# Side chain by side chain: a minibinder for an SRPBCC protein

The target is an SRPBCC domain-containing protein from leotiomyceta.

Target sequence: MGQTQTMIAEIEIQASPETVRSVFMDFSRYKEWNKWKVEPADASKRPDELQPKDKLKVDLGTMKFSPTLLQNSTDAFEWHGNLWPIFSGKHEFTWQPSSKTPGGTTFRQKEDFTGLLAFLMAPGRSSSKKSLDNWEKFNADLKKEVERSHAQTRRDGLASLDGPDASSLLEKFQQPSPPVETLPPET

Starting binder sequence: DEEILKILQKIAKEKAKGILKELKELKKEAKENGDEYNESFTNYLIKLVEEFIDDEDIDMEAFILFLAQ

Structure prediction before any mutation:
């Protein structure tokens, strides 16, 4: 039996899982915020049309490879990079409602490595550290892009209210007002 | 002790050189077929194995797991 090495990286994102997924699945816009490239091997397919067994073309910066899709659901996106028996990895992306960030998402990357070279991905080795750093960079960049676009949507919503309503609201914020402390419950 | 460790290191590096040979053949095939993605993938794995072979400070846990395969 071969050994399995597991790598995990998480980040908290202040946006709904649906919003995180929509940014993650918009592969063609990755070049605007990260160096990873992900595309269907069949150029006629859109990312949302990808099904299990479809091939991808992936460039993580450190390497390019052509994994096979395992999952594409509202909860997860997963691929299998395989050069069995030498090296195999099942790489899963998930976006779950966060228990730590109300209204937010825990975004997770997880990969299970197997094969003759899986031991090189053991914690503490330079190869695993380099991969983990790459994943954490992607996670941080995804967080920034999701939260930037979420904030932009809120500002665009306010701008679409340009005129008396928007001006009146802004004047309220500019006027001095006493601090309004939320009173604790009387219990 | 120190001498036994050196013998085990030699055995592990020879096993790794066998894998390296296979990877170089796979990379050559990918290049000849114009398969840029498998060429890059095999090249990445080649570099991982080369780093392991050249590592003078062997991680004993990883070393033992590799030899047990």
């Amino acid at each position: 039996m071969g050994q399995t090495q597991t790598m995990i990286a998480e980040i908290e994102i202040q946006a709904s899982p649906e919003t995180v997924r929509s940014v993650f699945m918009d592969f063609s816009r990755y070049k605007e915020w990260n160096k990873w490239k992900v595309e269907p091997a069949d150029a006629s397919k859109r990312p949302d049309e990808l099904q299990p067994k479809d091939k991808l073309k992936v460039d993580l910066g450190t390497m390019k490879f052509s994994p096979t899709l395992l999952q594409n659901s509202t909860d997860a996106f997963e691929w299998h990079g395989n050069l069995w028996p030498i090296f195999s990895g099942k790489h899963e992306f998930t976006w779950q409602p966060s228990s730590k960030t109300p209204g937010g998402t825990t975004f997770r990357q997880k990969e299970d490595f197997t094969g003759l070279l899986a031991f090189l991905m053991a914690p503490g080795r330079s190869s695993s550290k380099k991969s983990l750093d790459n994943w954490e960079k992607f996670n941080a960049d995804l967080k920034k892009e999701v939260e930037r676009s979420h904030a932009q949507t809120r500002r665009d919503g306010l701008a679409s209210l340009d005129g008396p309503d928007a001006s009146s609201l802004l004047e309220k914020f500019q006027q001095p007002s006493p601090p309004v402390e939320t009173l604790p419950p009387e219990t | 002790d120190e001498e036994i460790l050196k013998i085990l290191q030699k055995i592990a590096k020879e096993k790794a050189k066998g894998i390296l040979k296979e990877l170089k053949e796979l990379k050559k095939e990918a290049k000849e077929n114009g398969d840029e993605y498998n060429e890059s993938f095999t090249n990445y794995l080649i570099k991982l194995v080369e780093e392991f072979i050249d590592d003078e400070d062997i991680d004993m846990e990883a070393f033992i797991l590799f030899l047990a395969q």

All structures and effects on binding described here are computed, not measured.

## The binder's third and second helices

What happens with Phe63→Tyr, at a third-helix binder position that has no consistent contact with the target?

Prediction: Binding gets a boost, and this mutant becomes the parent sequence, the design that new mutants are built on and compared with. Tyr63 has no consistent partner either, so contacts do not explain the gain.

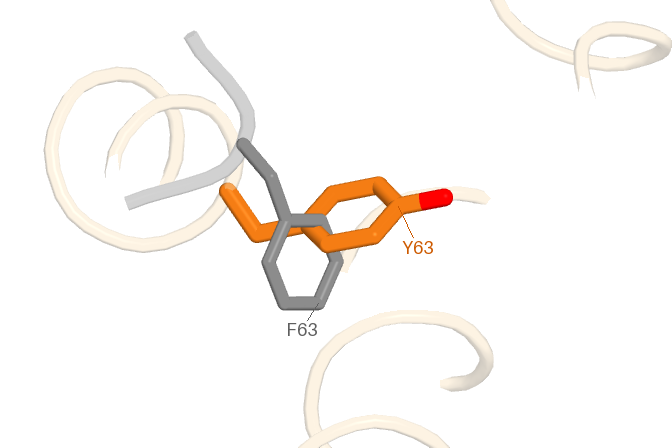
Phe63→Tyr, with the old side chain gray and the new one orange; target residues, blue in close-ups, are too distant to appear here. In every panel, a dashed line is a polar contact in that particular model; a bond that most other predictions lack is treated as absent in the text.

Binder Tyr37, in the second helix, rests against target Lys57, Lys64 and Phe65. What does Tyr37→Gln do?

Prediction: Binding is about the same, and the parent sequence stays. Gln37 stops packing against target Lys64 but hydrogen-bonds to the backbone of target Val58 and Phe65, which may offset losing the ring.

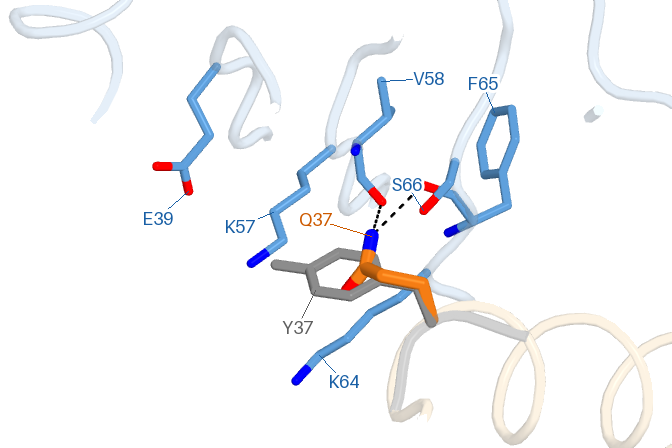
Tyr37→Gln beside target Lys57, Val58, Lys64 and Phe65.

Binder Phe41 meets target Met63, Phe65 and Phe87, binder Leu45 meets target Phe87 and Leu117, and binder Phe66 meets target Phe119. How does Phe41→Asp with Leu45→Tyr and Phe66→Met fare?

Prediction: A large loss, with no reliable placement of the binder. Putting a charge among nonpolar side chains is a plausible cause, though the replacements cannot be separated.

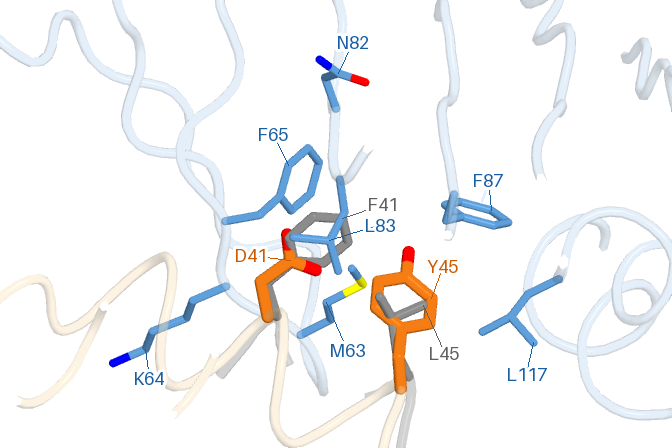
Phe41→Asp and Leu45→Tyr with target Met63, Phe65, Phe87 and Leu117.

The binder's terminal Gln69 leans on target Leu116 and hydrogen-bonds to its backbone. Does Gln69→Thr matter?

Prediction: The modelled interaction holds steady, and Gln69 stays. Thr69 keeps the packing without the hydrogen bond, while binder Leu48 settles against target Leu120. The bond appears dispensable.

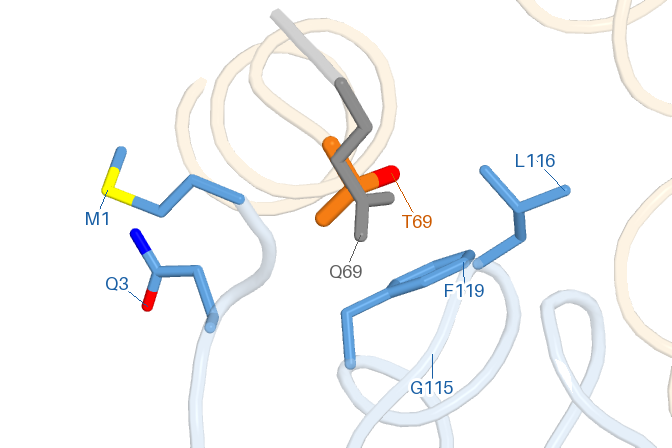
Gln69→Thr near target Gly115, Leu116 and Phe119.

## Around target Lys64, Phe65 and Ile86

Binder Leu23, in the first helix, contacts target Ile86, while binder Tyr44 joins Phe41 against target Met63. What comes of Leu23→Pro, Phe41→Val and Tyr44→Phe together?

Prediction: The modelled interaction gets much weaker, and no trustworthy bound arrangement emerges. Proline may disrupt the helix, and valine may underfill the space left by the ring.

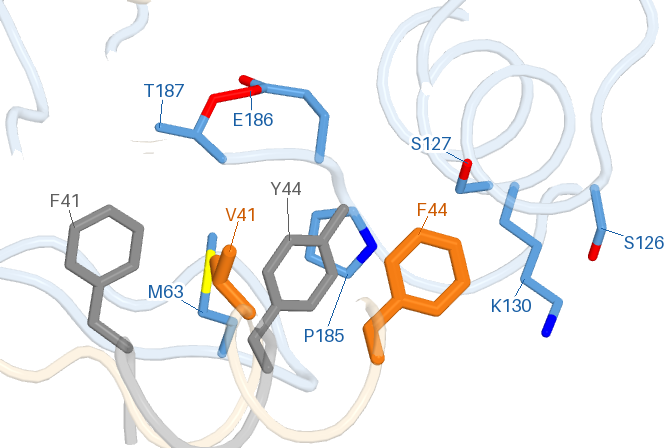
Phe41→Val and Tyr44→Phe, overlaid on the parent's pose, with target Met63, Ser126, Ser127 and Lys130.

Besides its nonpolar contacts, binder Phe41 shares a backbone-to-backbone hydrogen bond with target Lys64. What does Phe41→Ser do alone?

Prediction: It diminishes binding. Ser41 retains that bond and contact with target Phe65, but loses target Met63 and Phe87. Binder Leu48 picks up target Leu120, apparently too little to make up for the missing nonpolar bulk.

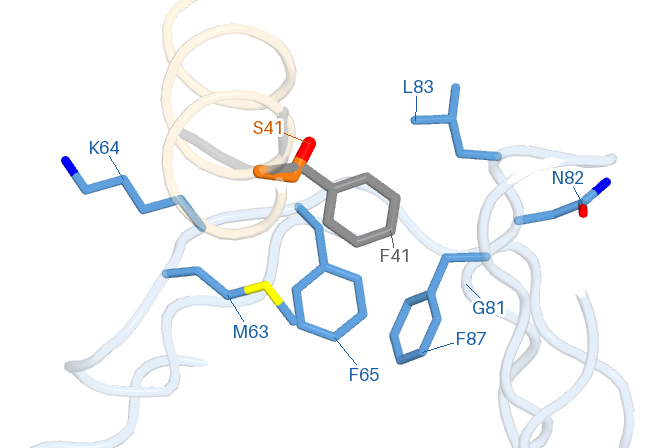
Phe41→Ser among target Met63, Lys64, Phe65 and Phe87.

Binder Glu36, in the second helix, lies against target Lys64 and forms a salt bridge with it. How about Glu36→Ser?

Prediction: Little changes, and the parent sequence stands. Ser36 has no lasting target contact. The bridge may be worth little because water competes for both charges.

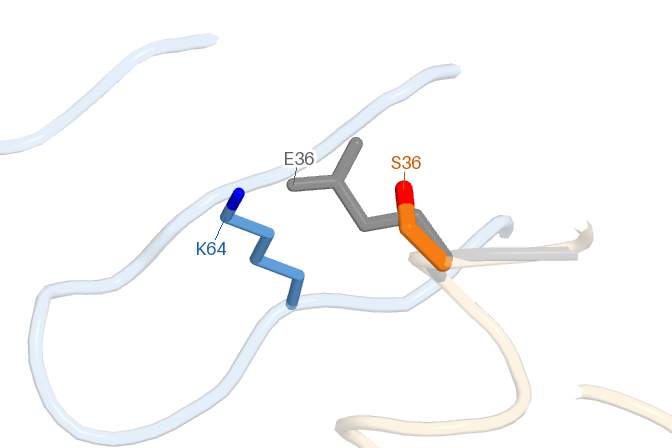
Glu36→Ser next to target Lys64.

What does Leu23→Thr do where the binder's first helix meets target Ile86?

Prediction: A loss of binding. Thr23 only grazes target Ile86, although binder Asp55 gains a salt bridge to target Arg125. Threonine is shorter, more polar and less suited to a helix than leucine, any of which could contribute.

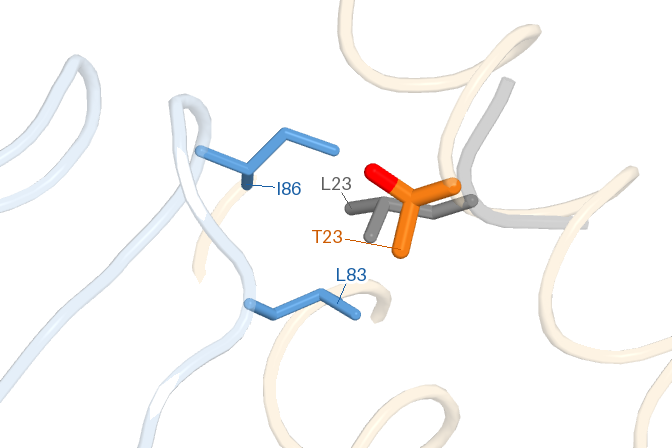
Leu23→Thr with target Leu83 and Ile86.

## Toward target Leu116, Phe119 and Lys130

Binder Leu26, Phe66 and Gln69 rest on target Leu83, Phe119 and Leu116, respectively. What follows from Leu26→Phe, Phe66→Met and Gln69→Asp?

Prediction: The modelled interaction gets weaker. Phe26 adds target Ile86 and Met66 keeps target Phe119, but Asp69 loses the hydrogen bond and merely brushes target Gly2 and Leu116. A charge may suit this nonpolar spot poorly, though no mutant isolates it.

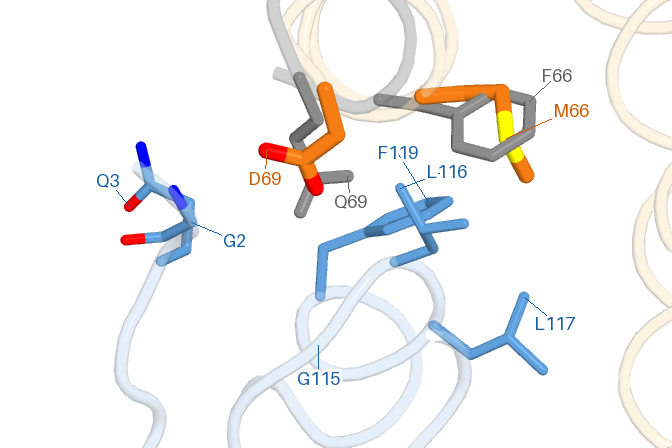
Gln69→Asp and Phe66→Met near target Gly2, Leu116 and Phe119.

In the parent sequence, Leu48 skims target Leu120 and Ser127, and loop residues Ile58 and Asp59 just reach target Arg125. What about Leu48→Glu, Ile58→Ala and Asp59→Pro?

Prediction: Binding is roughly unchanged, and none is kept. Glu48 hydrogen-bonds to target Ser127 and forms a salt bridge with target Lys130, while Ala58 and Pro59 lack steady contacts. Binder Leu65 gains target Phe119, but binder Phe52 loses target Leu120 and binder Gln69 loses its hydrogen bond. These shifts may cancel out.

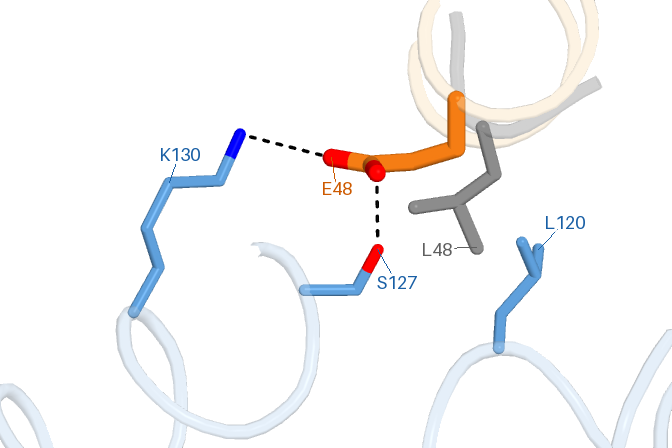
Leu48→Glu with target Leu120, Ser127 and Lys130.

Binder Glu51, in the second helix, makes only glancing contact with target Ser126 and Lys130. What is the effect of Glu51→Leu?

Prediction: Binding diminishes. Leu51 finds no stable partner. The replacement may remove a loose attraction to the lysine while leaving a greasy side chain in water.

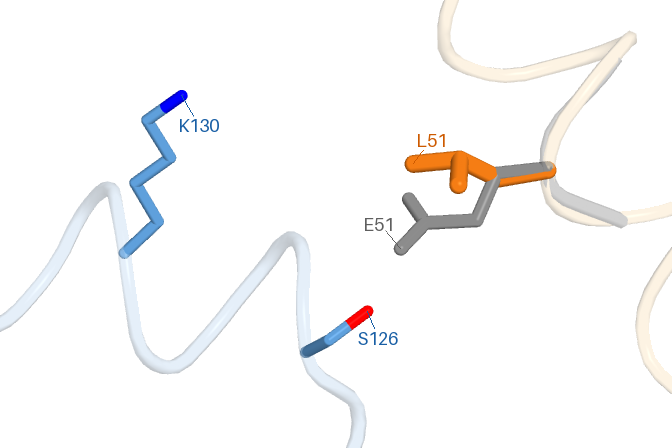
Glu51→Leu near target Ser126 and Lys130.

Binder Ile19 touches target Leu116 and Leu117, binder Tyr37 touches target Lys57, Lys64 and Phe65, and binder Gln69 touches target Leu116. How do Ile19→Gln, Tyr37→Trp and Gln69→Leu fare?

Prediction: A large loss. Trp37 keeps the same partners, but Gln19 retains only target Leu117, and Leu69 just grazes target Met1. Packing also disappears between binder Glu36 and target Lys64, and between binder Leu45 and target Leu117. Uncovering target Leu116 may be the problem, but no single replacement can be blamed.

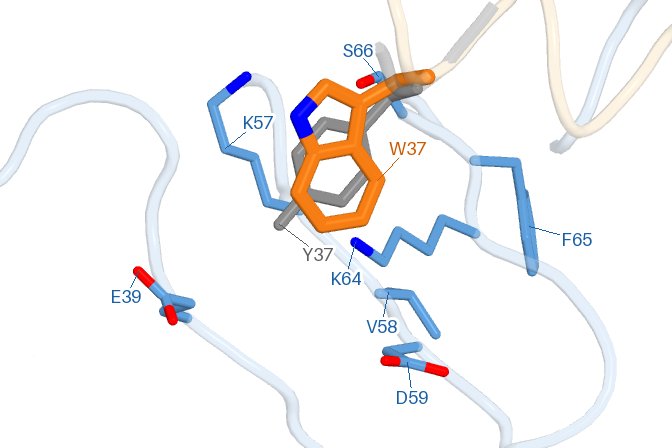
Tyr37→Trp beside target Lys57, Lys64 and Phe65.

## The aromatic contacts and their edges

Binder Phe52, in the second helix, sits against target Phe119 and Leu120. What does Phe52→Tyr change?

Prediction: The modelled interaction weakens. Tyr52 has the same partners, so contacts alone give no explanation. Its hydroxyl may be costly to bury in nonpolar surroundings.

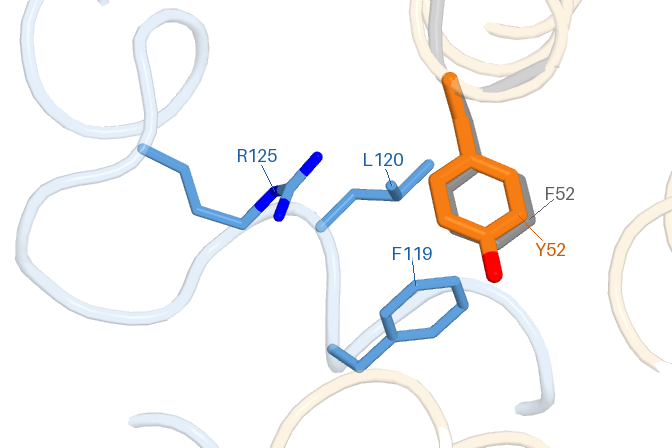
Phe52→Tyr with target Phe119, Leu120 and Arg125.

What does Phe41→Trp do at the binder's contact with target Met63, Phe65 and Phe87?

Prediction: Binding stays about level, so Phe41 remains. Trp41 keeps the backbone hydrogen bond and trades target Phe87 for Gly81, Asn82 and Leu83, while binder Tyr37 gains target Val58. The site seems to accept either large aromatic side chain.

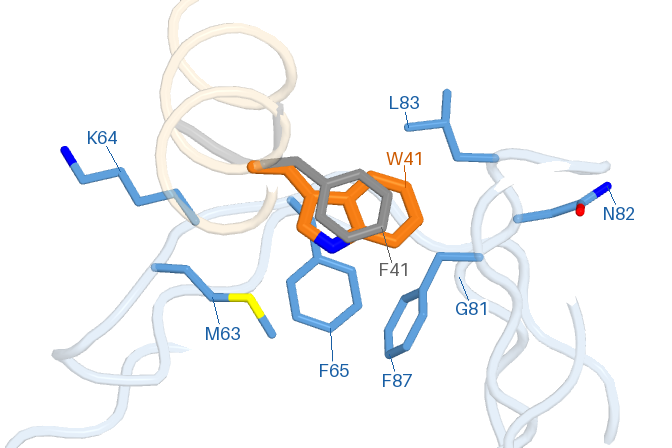
Phe41→Trp among target Met63, Phe65, Gly81, Asn82, Leu83 and Phe87.

Binder Val49, Phe66 and Gln69 contact target Leu117, Phe119 and Leu116, respectively. What results from Val49→Thr, Phe66→Leu and Gln69→Ala?

Prediction: A gain in binding, making this mutant the parent sequence. Thr49 lightly touches target Leu117 and Leu120, while Leu66 and Ala69 keep their predecessors' packing partners, without the hydrogen bond. Binder Leu65 gains target Phe119, and binder Leu45 loses target Leu117. Smaller side chains may let the third helix settle better, but the credit belongs to the set.

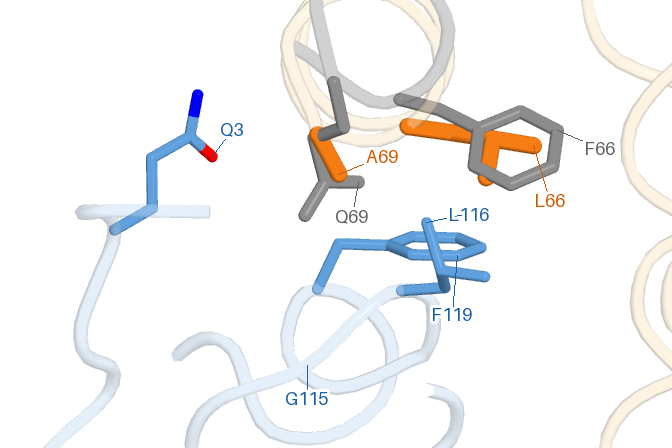
Gln69→Ala and Phe66→Leu near target Gln3, Leu116 and Phe119.

In this parent sequence, Glu36 still forms its salt bridge with target Lys64. What does Glu36→Gln do?

Prediction: No appreciable change, and Glu36 stays. Gln36 makes only faint contact with the lysine. As with serine, the result suggests the bridge contributes little.

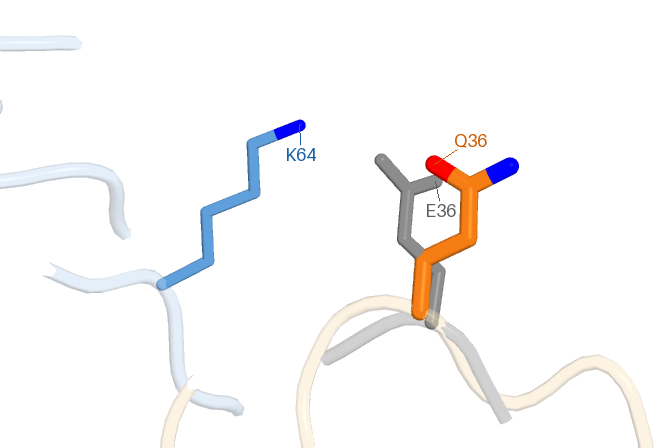
Glu36→Gln next to target Lys64.

## The whole interface

The best design carries Val49→Thr, Phe63→Tyr, Phe66→Leu and Gln69→Ala. Its predicted binding is far stronger than that of the starting binder, and its interface is modelled with confidence.

Final binder sequence: DEEILKILQKIAKEKAKGILKELKELKKEAKENGDEYNESFTNYLIKLTEEFIDDEDIDMEAYILLLAA

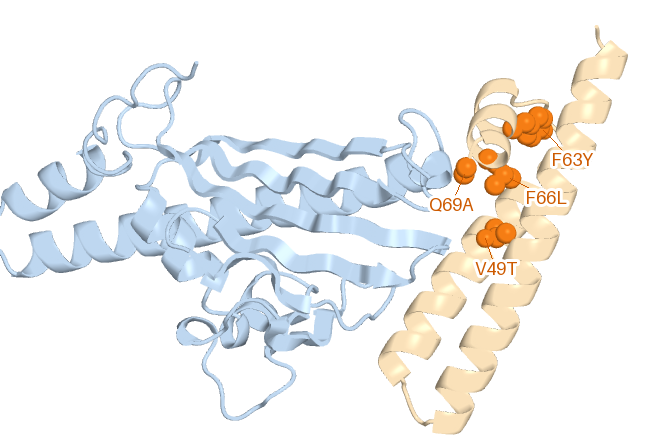
The final complex, with the target pale blue, the binder pale orange and side chains that differ from the start as orange spheres.

The predictions favor a binder that covers the target's nonpolar patches. Binder position 41 suits a large aromatic, Phe or Trp, against target Met63 and Phe65. Leucine is preferred to threonine at binder position 23, facing target Ile86, and phenylalanine to tyrosine at binder position 52, facing target Phe119 and Leu120. Near target Leu116 and Phe119, the favored combination keeps binder Ile19 and brings in compact Leu66 and Ala69 along with Thr49.

Binder Glu51 and Tyr63 are also favored despite little or no direct contact, whereas the salt bridge from position 36 and the hydrogen bond from position 69 look optional. The predictions argue against small or polar replacements at binder positions 23 and 41, a hydroxyl at 52 and leucine at 51. More tentatively, since they appear only in combinations, Gln19, Pro23 and Asp69 are best avoided in the binder too.